Shaping a nanobody against a GIY-YIG nuclease family protein

The starting design is a nanobody that lays its CDR3 loop along a strand and the neighbouring helical surface of its target, a GIY-YIG nuclease family protein from Eubacteriales. All structures and binding outcomes here are computed, not measured.

Target sequence, possibly one domain of the protein: MDKSRKKELQMEYKLRKPDMGVFAISCSGNGKHYVGYAQDLKGKMNGHYFKVSSGFHPNRRMLADWKEYGEQAFEMKVLEQLPYDEKEENKMDYTKELQELQLKWISKLEKAEEL

Starting nanobody: EVQLVESGGGLVQPGGSLRLSCTASGMIVSSYSGGWYRQAPGNQRELAATITSDGSTKYADSVKGRFTISRDKNTVYLQMNSLKPEDTAVYYCHLSFIDRSGVLLWYWGQGTQVTVSS

Modelled complex:
Amino acid sequence: MDKSRKKELQMEYKLRKPDMGVFAISCSGNGKHYVGYAQDLKGKMNGHYFKVSSGFHPNRRMLADWKEYGEQAFEMKVLEQLPYDEKEENKMDYTKELQELQLKWISKLEKAEEL
Amino acid sequence: EVQLVESGGGLVQPGGSLRLSCTASGMIVSSYSGGWYRQAPGNQRELAATITSDGSTKYADSVKGRFTISRDKNTVYLQMNSLKPEDTAVYYCHLSFIDRSGVLLWYWGQGTQVTVSS
Repeated sequence: MDKSRKKELQMEYKLRKPDMGVFAISCSGNGKHYVGYAQDLKGKMNGHYFKVSSGFHPNRRMLADWKEYGEQAFEMKVLEQLPYDEKEENKMDYTKELQELQLKWISKLEKAEEL
Repeated sequence: EVQLVESGGGLVQPGGSLRLSCTASGMIVSSYSGGWYRQAPGNQRELAATITSDGSTKYADSVKGRFTISRDKNTVYLQMNSLKPEDTAVYYCHLSFIDRSGVLLWYWGQGTQVTVSS
């Protein structure tokens, strides 16, 4: 990727700036929490809802729980938003920070695992 | 409780146009994301188009350039141009938002039939 293309992608991301952070898909039937992260929380959480409600989510354990306990036993909730670094306007990739936040919440919650 | 009312479906000839509307009643937030999904007989429900509260859109490849999603305060629209027989399906409105407690809430309409046939 050349420098000009990289600058274009960075500007598009800055202008959009979706909320980012960590979230949980939780099953009241067995008390489990499936913790994920996203640089676009609304988009990613909706995507997970679409996949699991359509019967084909890559997380097989969560899909099995969904089929066993039903949609009414599940809740998807933002656990913590990660703020953008205002001093690093060109930063586009927060994967490491988001993964650290994800692990923090997995260690904090009972019966939590990676989504 | 939020309830979704879809309208604008019907029978249309190939090449025609339809405008679907989905009006939310009982909703107290404007920060929702909206979407239209469709299901043809014998197929799984698939995304057609979504629009987030910031105006960002996403379209299935099969409808890009022909369908346009938009929204206002409590209504999500799908303008469908250059309709093909392959667009025949039940179209479902979907709304979602994250409430004050951080919980993702989502709602589906009952569906409206679109039939594209000579």

Numbering is sequential along each chain, not by an antibody scheme. In CDR3, the backbones of G102 and L104 hydrogen-bond to the target's strand at V78 and M76. Binder I98 rests against target K42, M45 and V78, L104 against target M45 and M76, and V103 against target E75 and K77. Binder S96 hydrogen-bonds to target N46, while W106 lies against target Y49 and hydrogen-bonds to E71. From the framework, Y37 meets target F50 and W108 hydrogen-bonds to target Y49. Every change below is in the binder, and each variant is compared with the running best, at first the starting design.

What does S96N+S101M do? It is predicted to weaken binding greatly. In CDR3, S96 hydrogen-bonds to target N46, while S101 only grazes target K77. Asparagine can also hydrogen-bond, though with a different reach. The variant has no reliable modelled position, so its contacts are unknown and neither change can be singled out.

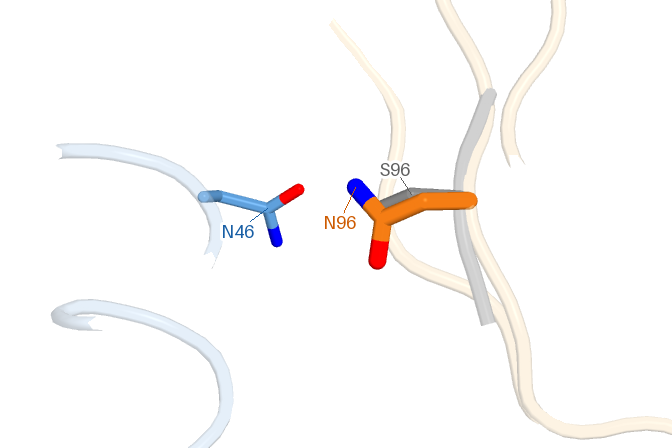
S96N near target N46, overlaid on the earlier pose, with the old side chain gray, the new one orange and target residues blue. Each close-up shows one of several predicted models, with close polar atoms joined by dashes; some don't hold up in repeat predictions, and the text doesn't count them.

How does I98T+L104F fare? It scores far below the running best, with no dependable placement on the target. Both original CDR3 residues touch target M45. Threonine makes position 98 smaller and more polar, while phenylalanine enlarges position 104 and keeps it hydrophobic. This pair alone cannot show which matters.

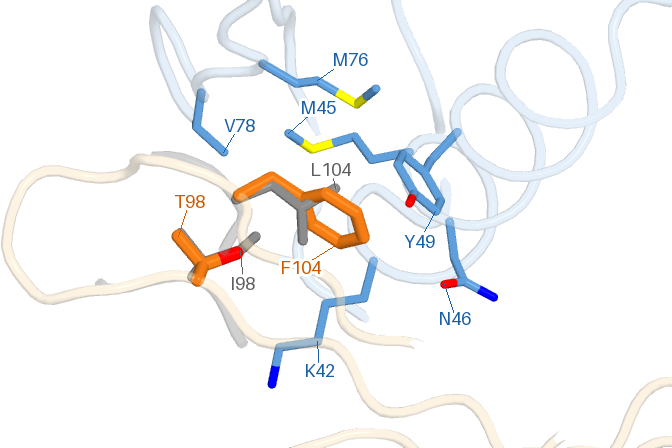
I98T and L104F among target K42, M45, M76 and V78.

What comes of S53W+S101Q? The pair is predicted to be neutral and is not kept. In CDR2, W53 lies against target K42, which serine only brushed, and binder D54 gains contact with target R16. Q101 stays as marginal to target K77 as S101 was. Added contact evidently need not improve a design.

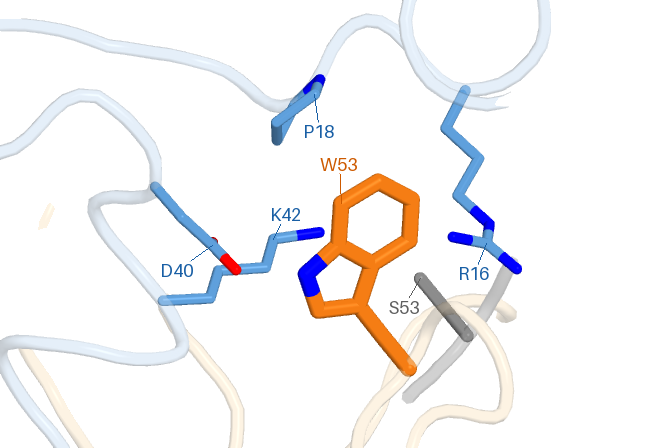
S53W near target R16 and K42.

And S53G+I98V+V103I+L104Q? This variant is predicted to be strongly deleterious, and its position is uncertain. It strips a peripheral CDR2 side chain, shortens 98, lengthens 103 and puts a polar amide where L104 met target M45 and M76. Poorer hydrophobic packing is a plausible cause, though the four changes cannot be separated.

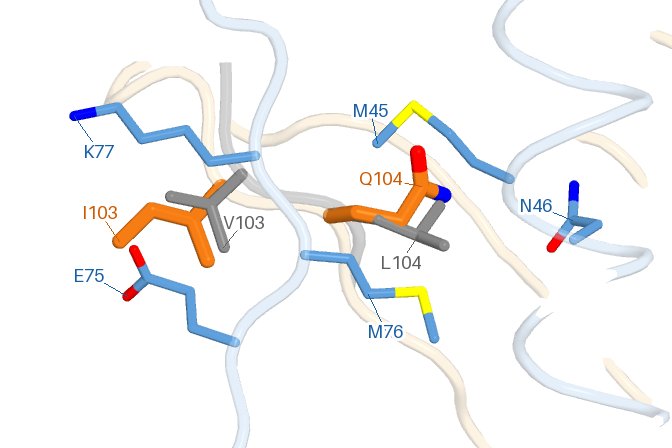
V103I and L104Q near target M45, E75, M76 and K77, overlaid on the earlier pose.

Where does I28D+G34M+S96D+V103I land? It scores far below the running best and cannot be placed with confidence. Binder I28 and G34 in CDR1 have no steady target contact, so they might act through the nanobody's own structure. S96D brings a charge to the partner of target N46, and V103I adds a carbon beside the target's strand. The cause remains open.

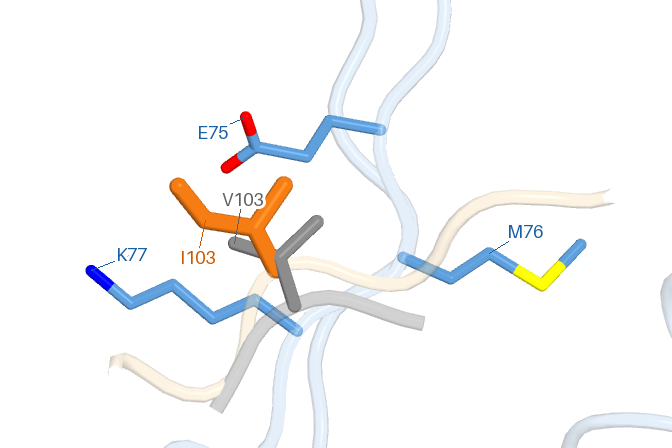
V103I beside target E75, M76 and K77, overlaid on the earlier pose.

What happens with S33D+L104F? It is predicted to strengthen binding and becomes the running best. In CDR1, S33 only skimmed target K42 and N46, whereas the negative D33 rests against the positive K42 and forms a salt bridge. F104 keeps leucine's contacts with target M45 and M76, including the backbone hydrogen bond, and its larger ring also reaches N46. Both changes may contribute. Since phenylalanine is accommodated here, I98T becomes the likelier culprit in the earlier pairing.

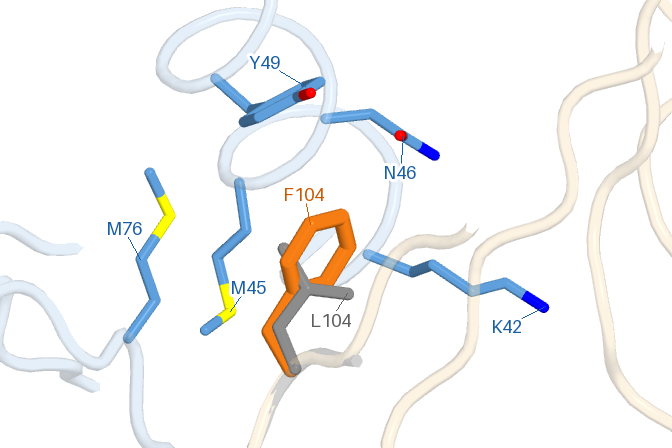
L104F among target K42, M45, N46, Y49 and M76.

How does S96D+F104G compare? Binding is predicted to weaken sharply, and no trustworthy arrangement emerges. Aspartate replaces the serine bonded to target N46, and glycine removes the ring that covers target M45 and M76. Glycine can still make backbone hydrogen bonds, but its flexibility may loosen the loop's pairing with the strand.

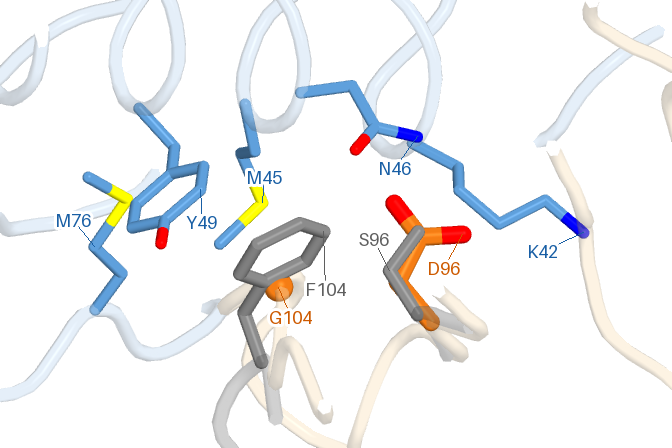
S96D and F104G near target M45, N46 and M76, overlaid on the earlier pose.

What about S31T+F104H? It scores far below the running best, leaving its placement unresolved. S31 in CDR1 reaches target K42 through a backbone hydrogen bond, which threonine could in principle retain. Histidine keeps a ring at 104, but a smaller, more polar one that may suit the target's methionines poorly.

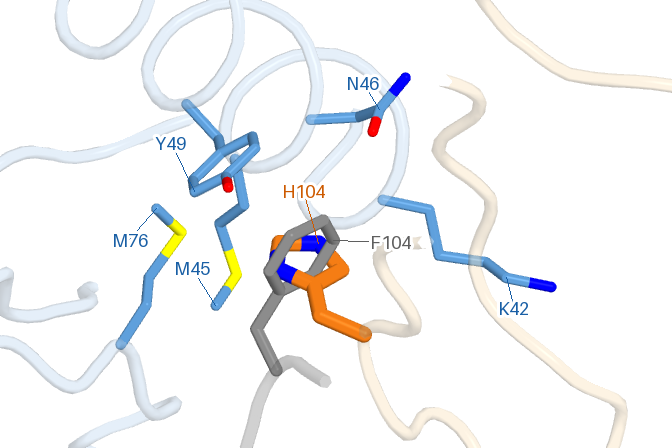
F104H near target M45, N46, Y49 and M76.

What is the effect of Y32I+W106M? It is predicted to be deleterious. In CDR3, W106 hydrogen-bonds to target Y49 and E71 and also touches W66 and M76, whereas M106 keeps only packing against Y49. Methionine lacks tryptophan's broad ring and hydrogen-bond donor, which may explain the decline. However, Y32I also gives up a faint CDR1 contact with target K42, and binder S53 loses its hydrogen bond to that lysine.

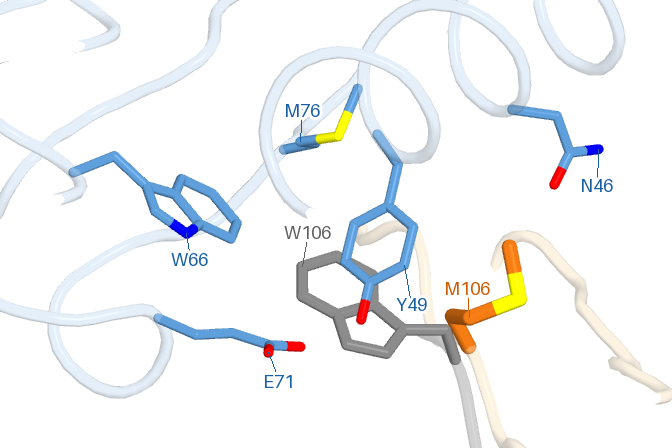
W106M near target Y49, W66, E71 and M76.

How does S53W+S101E+F104S+W106K turn out? It is predicted to weaken binding severely, with no credible docking position. W53 cannot reproduce serine's hydroxyl bond to target K42, and E101 puts an acid near target K77. The likelier cost is swapping both aromatic rings at 104 and 106 for polar side chains, which would cover target M45, Y49 and M76 poorly.

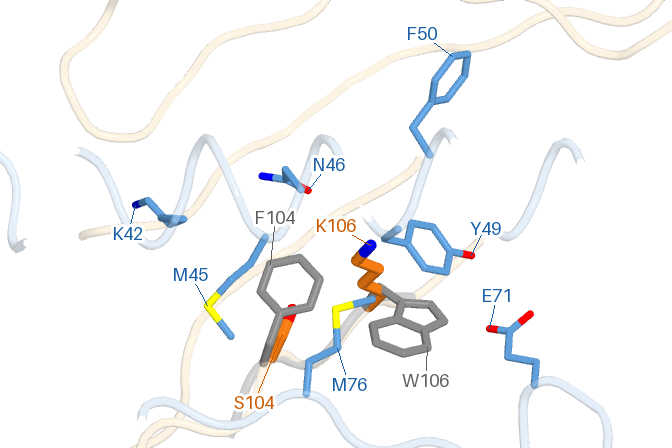
F104S and W106K near target M45, Y49, E71 and M76, overlaid on the earlier pose.

Where does I98R+F104Y stand? It falls far below the running best in score, and its contacts cannot be established. Arginine brings a positive charge to where I98 touches target K42 and V78, risking repulsion from the lysine. Tyrosine adds a hydroxyl to the ring beside target M45 and M76. Either could disrupt the fit.

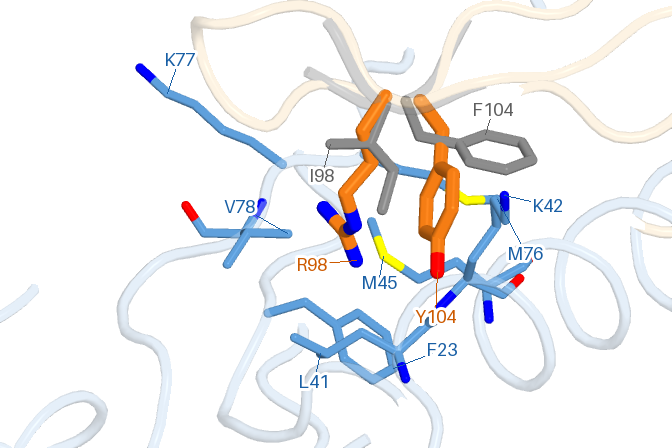
I98R and F104Y near target K42, M45, M76 and V78, overlaid on the earlier pose.

What follows from S96Y+L105R? The variant scores above the running best and replaces it. Y96 trades serine's hydrogen bond to target N46 for packing against both K42 and N46. Binder Y37 and H94 now hydrogen-bond to N46, and H94 also meets target Y49, although W106 loses touch with target W66. Neither leucine nor arginine at CDR3 position 105 makes steady target contact. The contacts thus point toward tyrosine, though an indirect effect of R105 is possible.

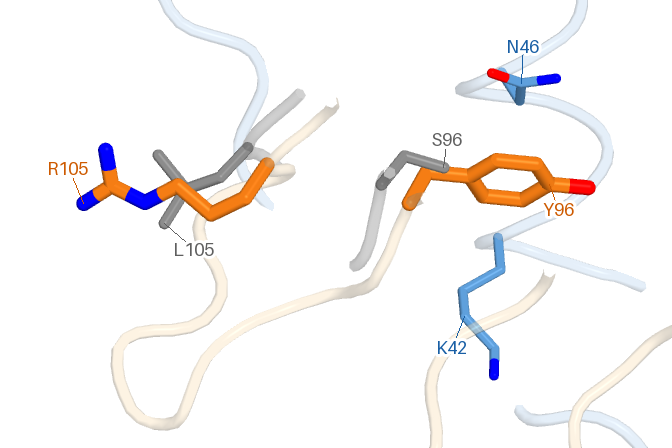
S96Y and L105R with target K42 and N46.

What does Y96G+V103I do? It is predicted to be strongly deleterious. I103 touches target E75 and K77 just as valine did, but G96 has no steady contact. Binder Y37 and H94 lose their hydrogen bonds to target N46, and D54 leaves target R16. This suggests that the tyrosine supports neighbouring contacts as well as making its own.

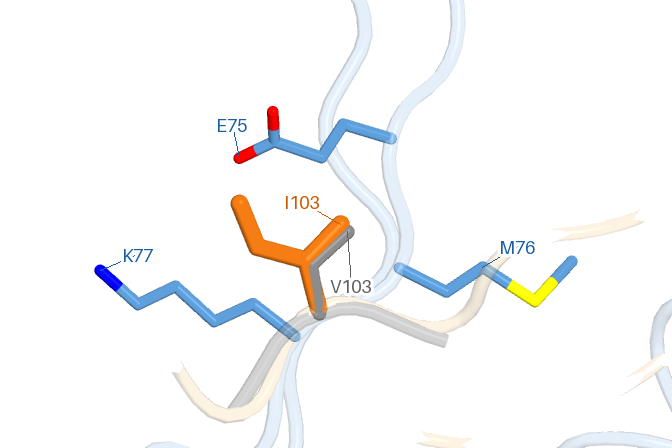
V103I beside target E75, M76 and K77.

How does G34V+T52S+F97Y+V103I fare? It is predicted to be beneficial and is carried forward as the running best. V34 stays clear of the target, S52 in CDR2 loses a faint contact with target R16, and Y97 in CDR3 only brushes target K42, as phenylalanine did. I103 keeps target E75 and K77. Binder framework R45 gains contact with target F50, while S31 loses its backbone hydrogen bond to target K42 but bonds to it another way. These contacts do not clearly explain the gain, though V103I is evidently tolerated.

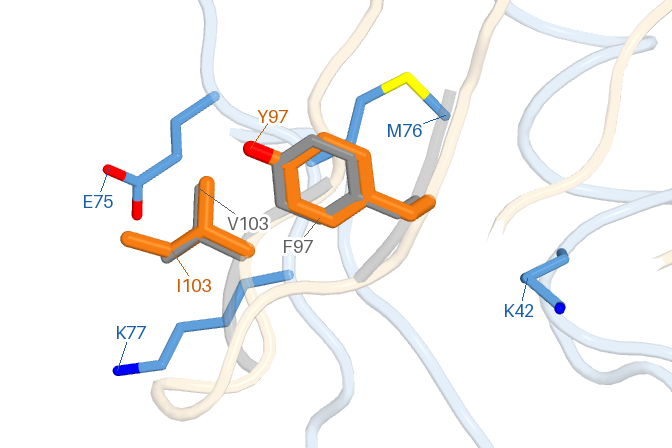
F97Y and V103I with target K42, E75, M76 and K77.

And S31D+H94N? The variant scores far below the running best. D31 loses serine's hydrogen bond to target K42 and forms no salt bridge, so an acid near this lysine is not automatically useful. In CDR3, N94 still hydrogen-bonds to target N46 but lacks histidine's ring contact with Y49, and binder W108 loses its hydrogen bond to Y49. Losses on either side could be responsible.

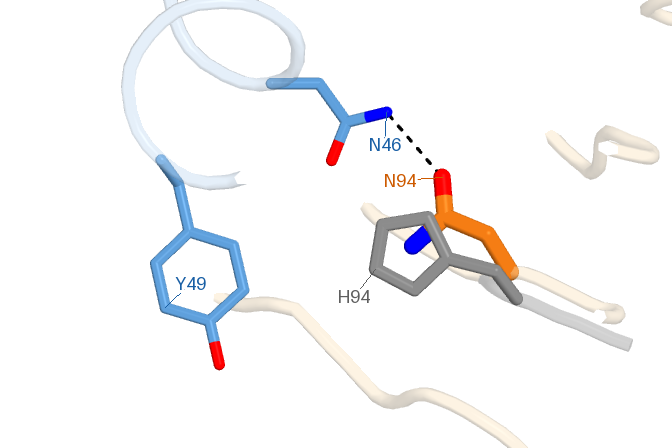
H94N near target N46 and Y49.

What comes of D33W+I98T+S101Y+F104V? A large weakening of binding is predicted, and the nanobody's placement is unreliable. D33W removes the charge paired with target K42, and S101Y adds bulk near target K77. The changes at 98 and 104 shrink the side chains covering target L41, M45, Y49, M76 and V78. Several supports probably go at once.

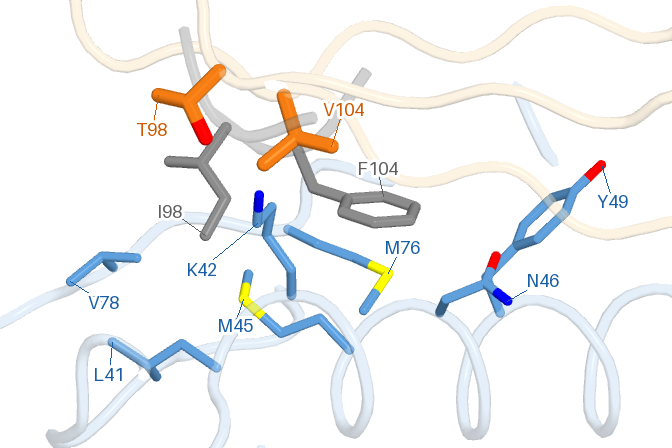
I98T and F104V near target L41, M45, M76 and V78, overlaid on the earlier pose.

What happens with Y32M+D33N? It is predicted to weaken binding greatly. Asparagine resembles aspartate in shape but is uncharged, and the salt bridge with target K42 dwindles to a glancing contact. M32 loses tyrosine's slight touch on K42, and binder S53 loses its hydrogen bond there. The charge probably matters, but the S53 bond also vanished in the variant containing Y32I, so position 32 may share the blame.

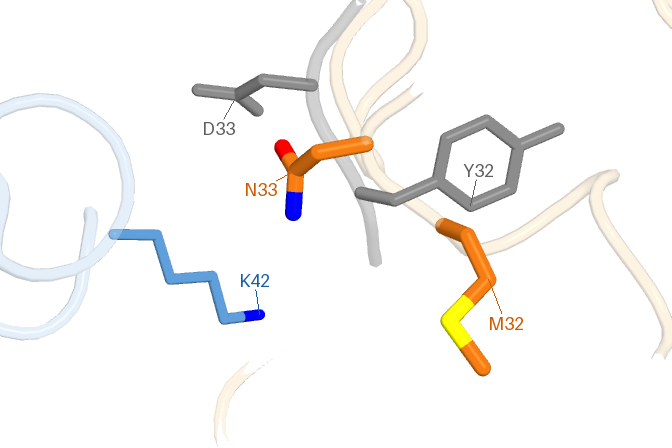
Y32M and D33N near target K42.

How does S31P+H94Q+I98Q+F104D compare? It scores far below the running best, with no well-defined position. Proline removes the hydroxyl at 31, near target K42, and glutamine removes the ring at 94, beside target Y49. Q98 and D104 offer an amide and a charge to the largely hydrophobic patch of target L41, M45, M76 and V78, a likely mismatch.

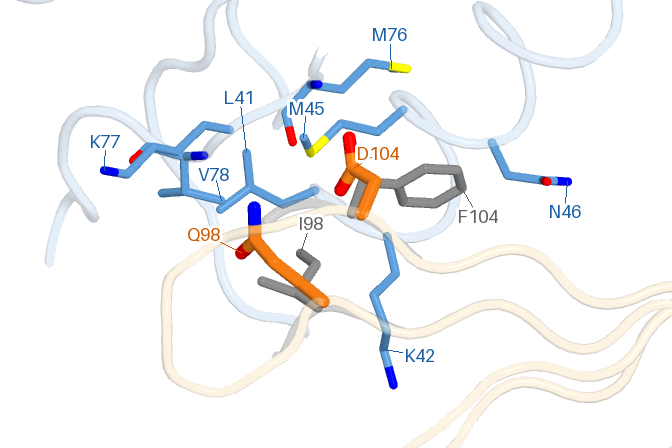
I98Q and F104D near target L41, M45, M76 and V78, overlaid on the earlier pose.

What is the effect of S31Q+D54I+Y97L+I103R? It is predicted to be highly deleterious. Q31 loses the hydrogen bond to target K42, I54 only skims target R16 where aspartate rested against it, and L97 remains marginal to K42. R103 gains a salt bridge with target E75 but sits close to the like-charged K77. Repulsion and the lost contacts may outweigh that bridge.

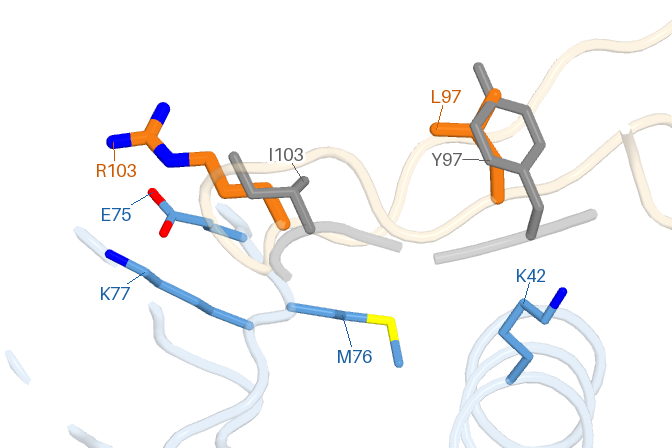
Y97L and I103R with target K42, E75, M76 and K77.

The best design overall carries S33D+G34V+T52S+S96Y+F97Y+V103I+L104F+L105R. It scores far above the starting design, and its interface is predicted with confidence.

Final nanobody: EVQLVESGGGLVQPGGSLRLSCTASGMIVSSYDVGWYRQAPGNQRELAATISSDGSTKYADSVKGRFTISRDKNTVYLQMNSLKPEDTAVYYCHLYYIDRSGIFRWYWGQGTQVTVSS

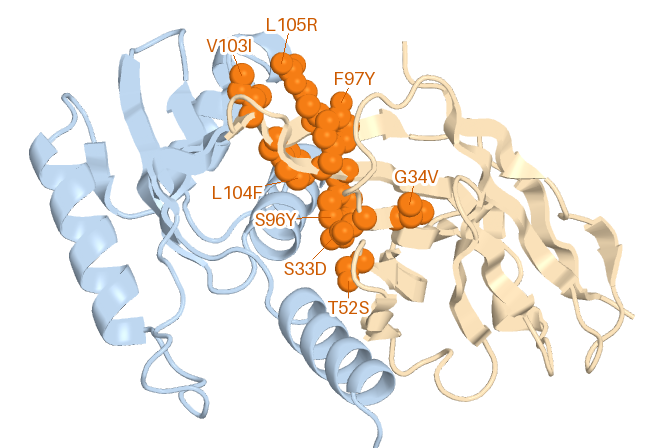
The whole final complex, with the target pale blue, the binder pale orange and side chains that differ from the start as orange spheres.

Although changes were never tested singly, the predictions favor a hydrophobic CDR3 paired with the target's strand through the backbones of binder 102 and 104. They favor isoleucine at 98 against target L41, K42 and V78, phenylalanine at 104 over target M45 and M76, and valine or isoleucine at 103. Around target N46, Y49 and F50, they favor rings that pack or hydrogen-bond: binder Y37, H94, Y96, W106 and W108. Target K42 appears best served by an aspartate at binder 33 and hydrogen-bonding serines at 31 and 53, with binder D54 beside target R16.

The predictions argue against smaller or more polar side chains at 98 and 104, removing the rings at 94, 96 or 106, and losing the charge at 33. They also caution against adding a charge that reaches one partner while sitting beside a like charge, as arginine at 103 does between target E75 and K77.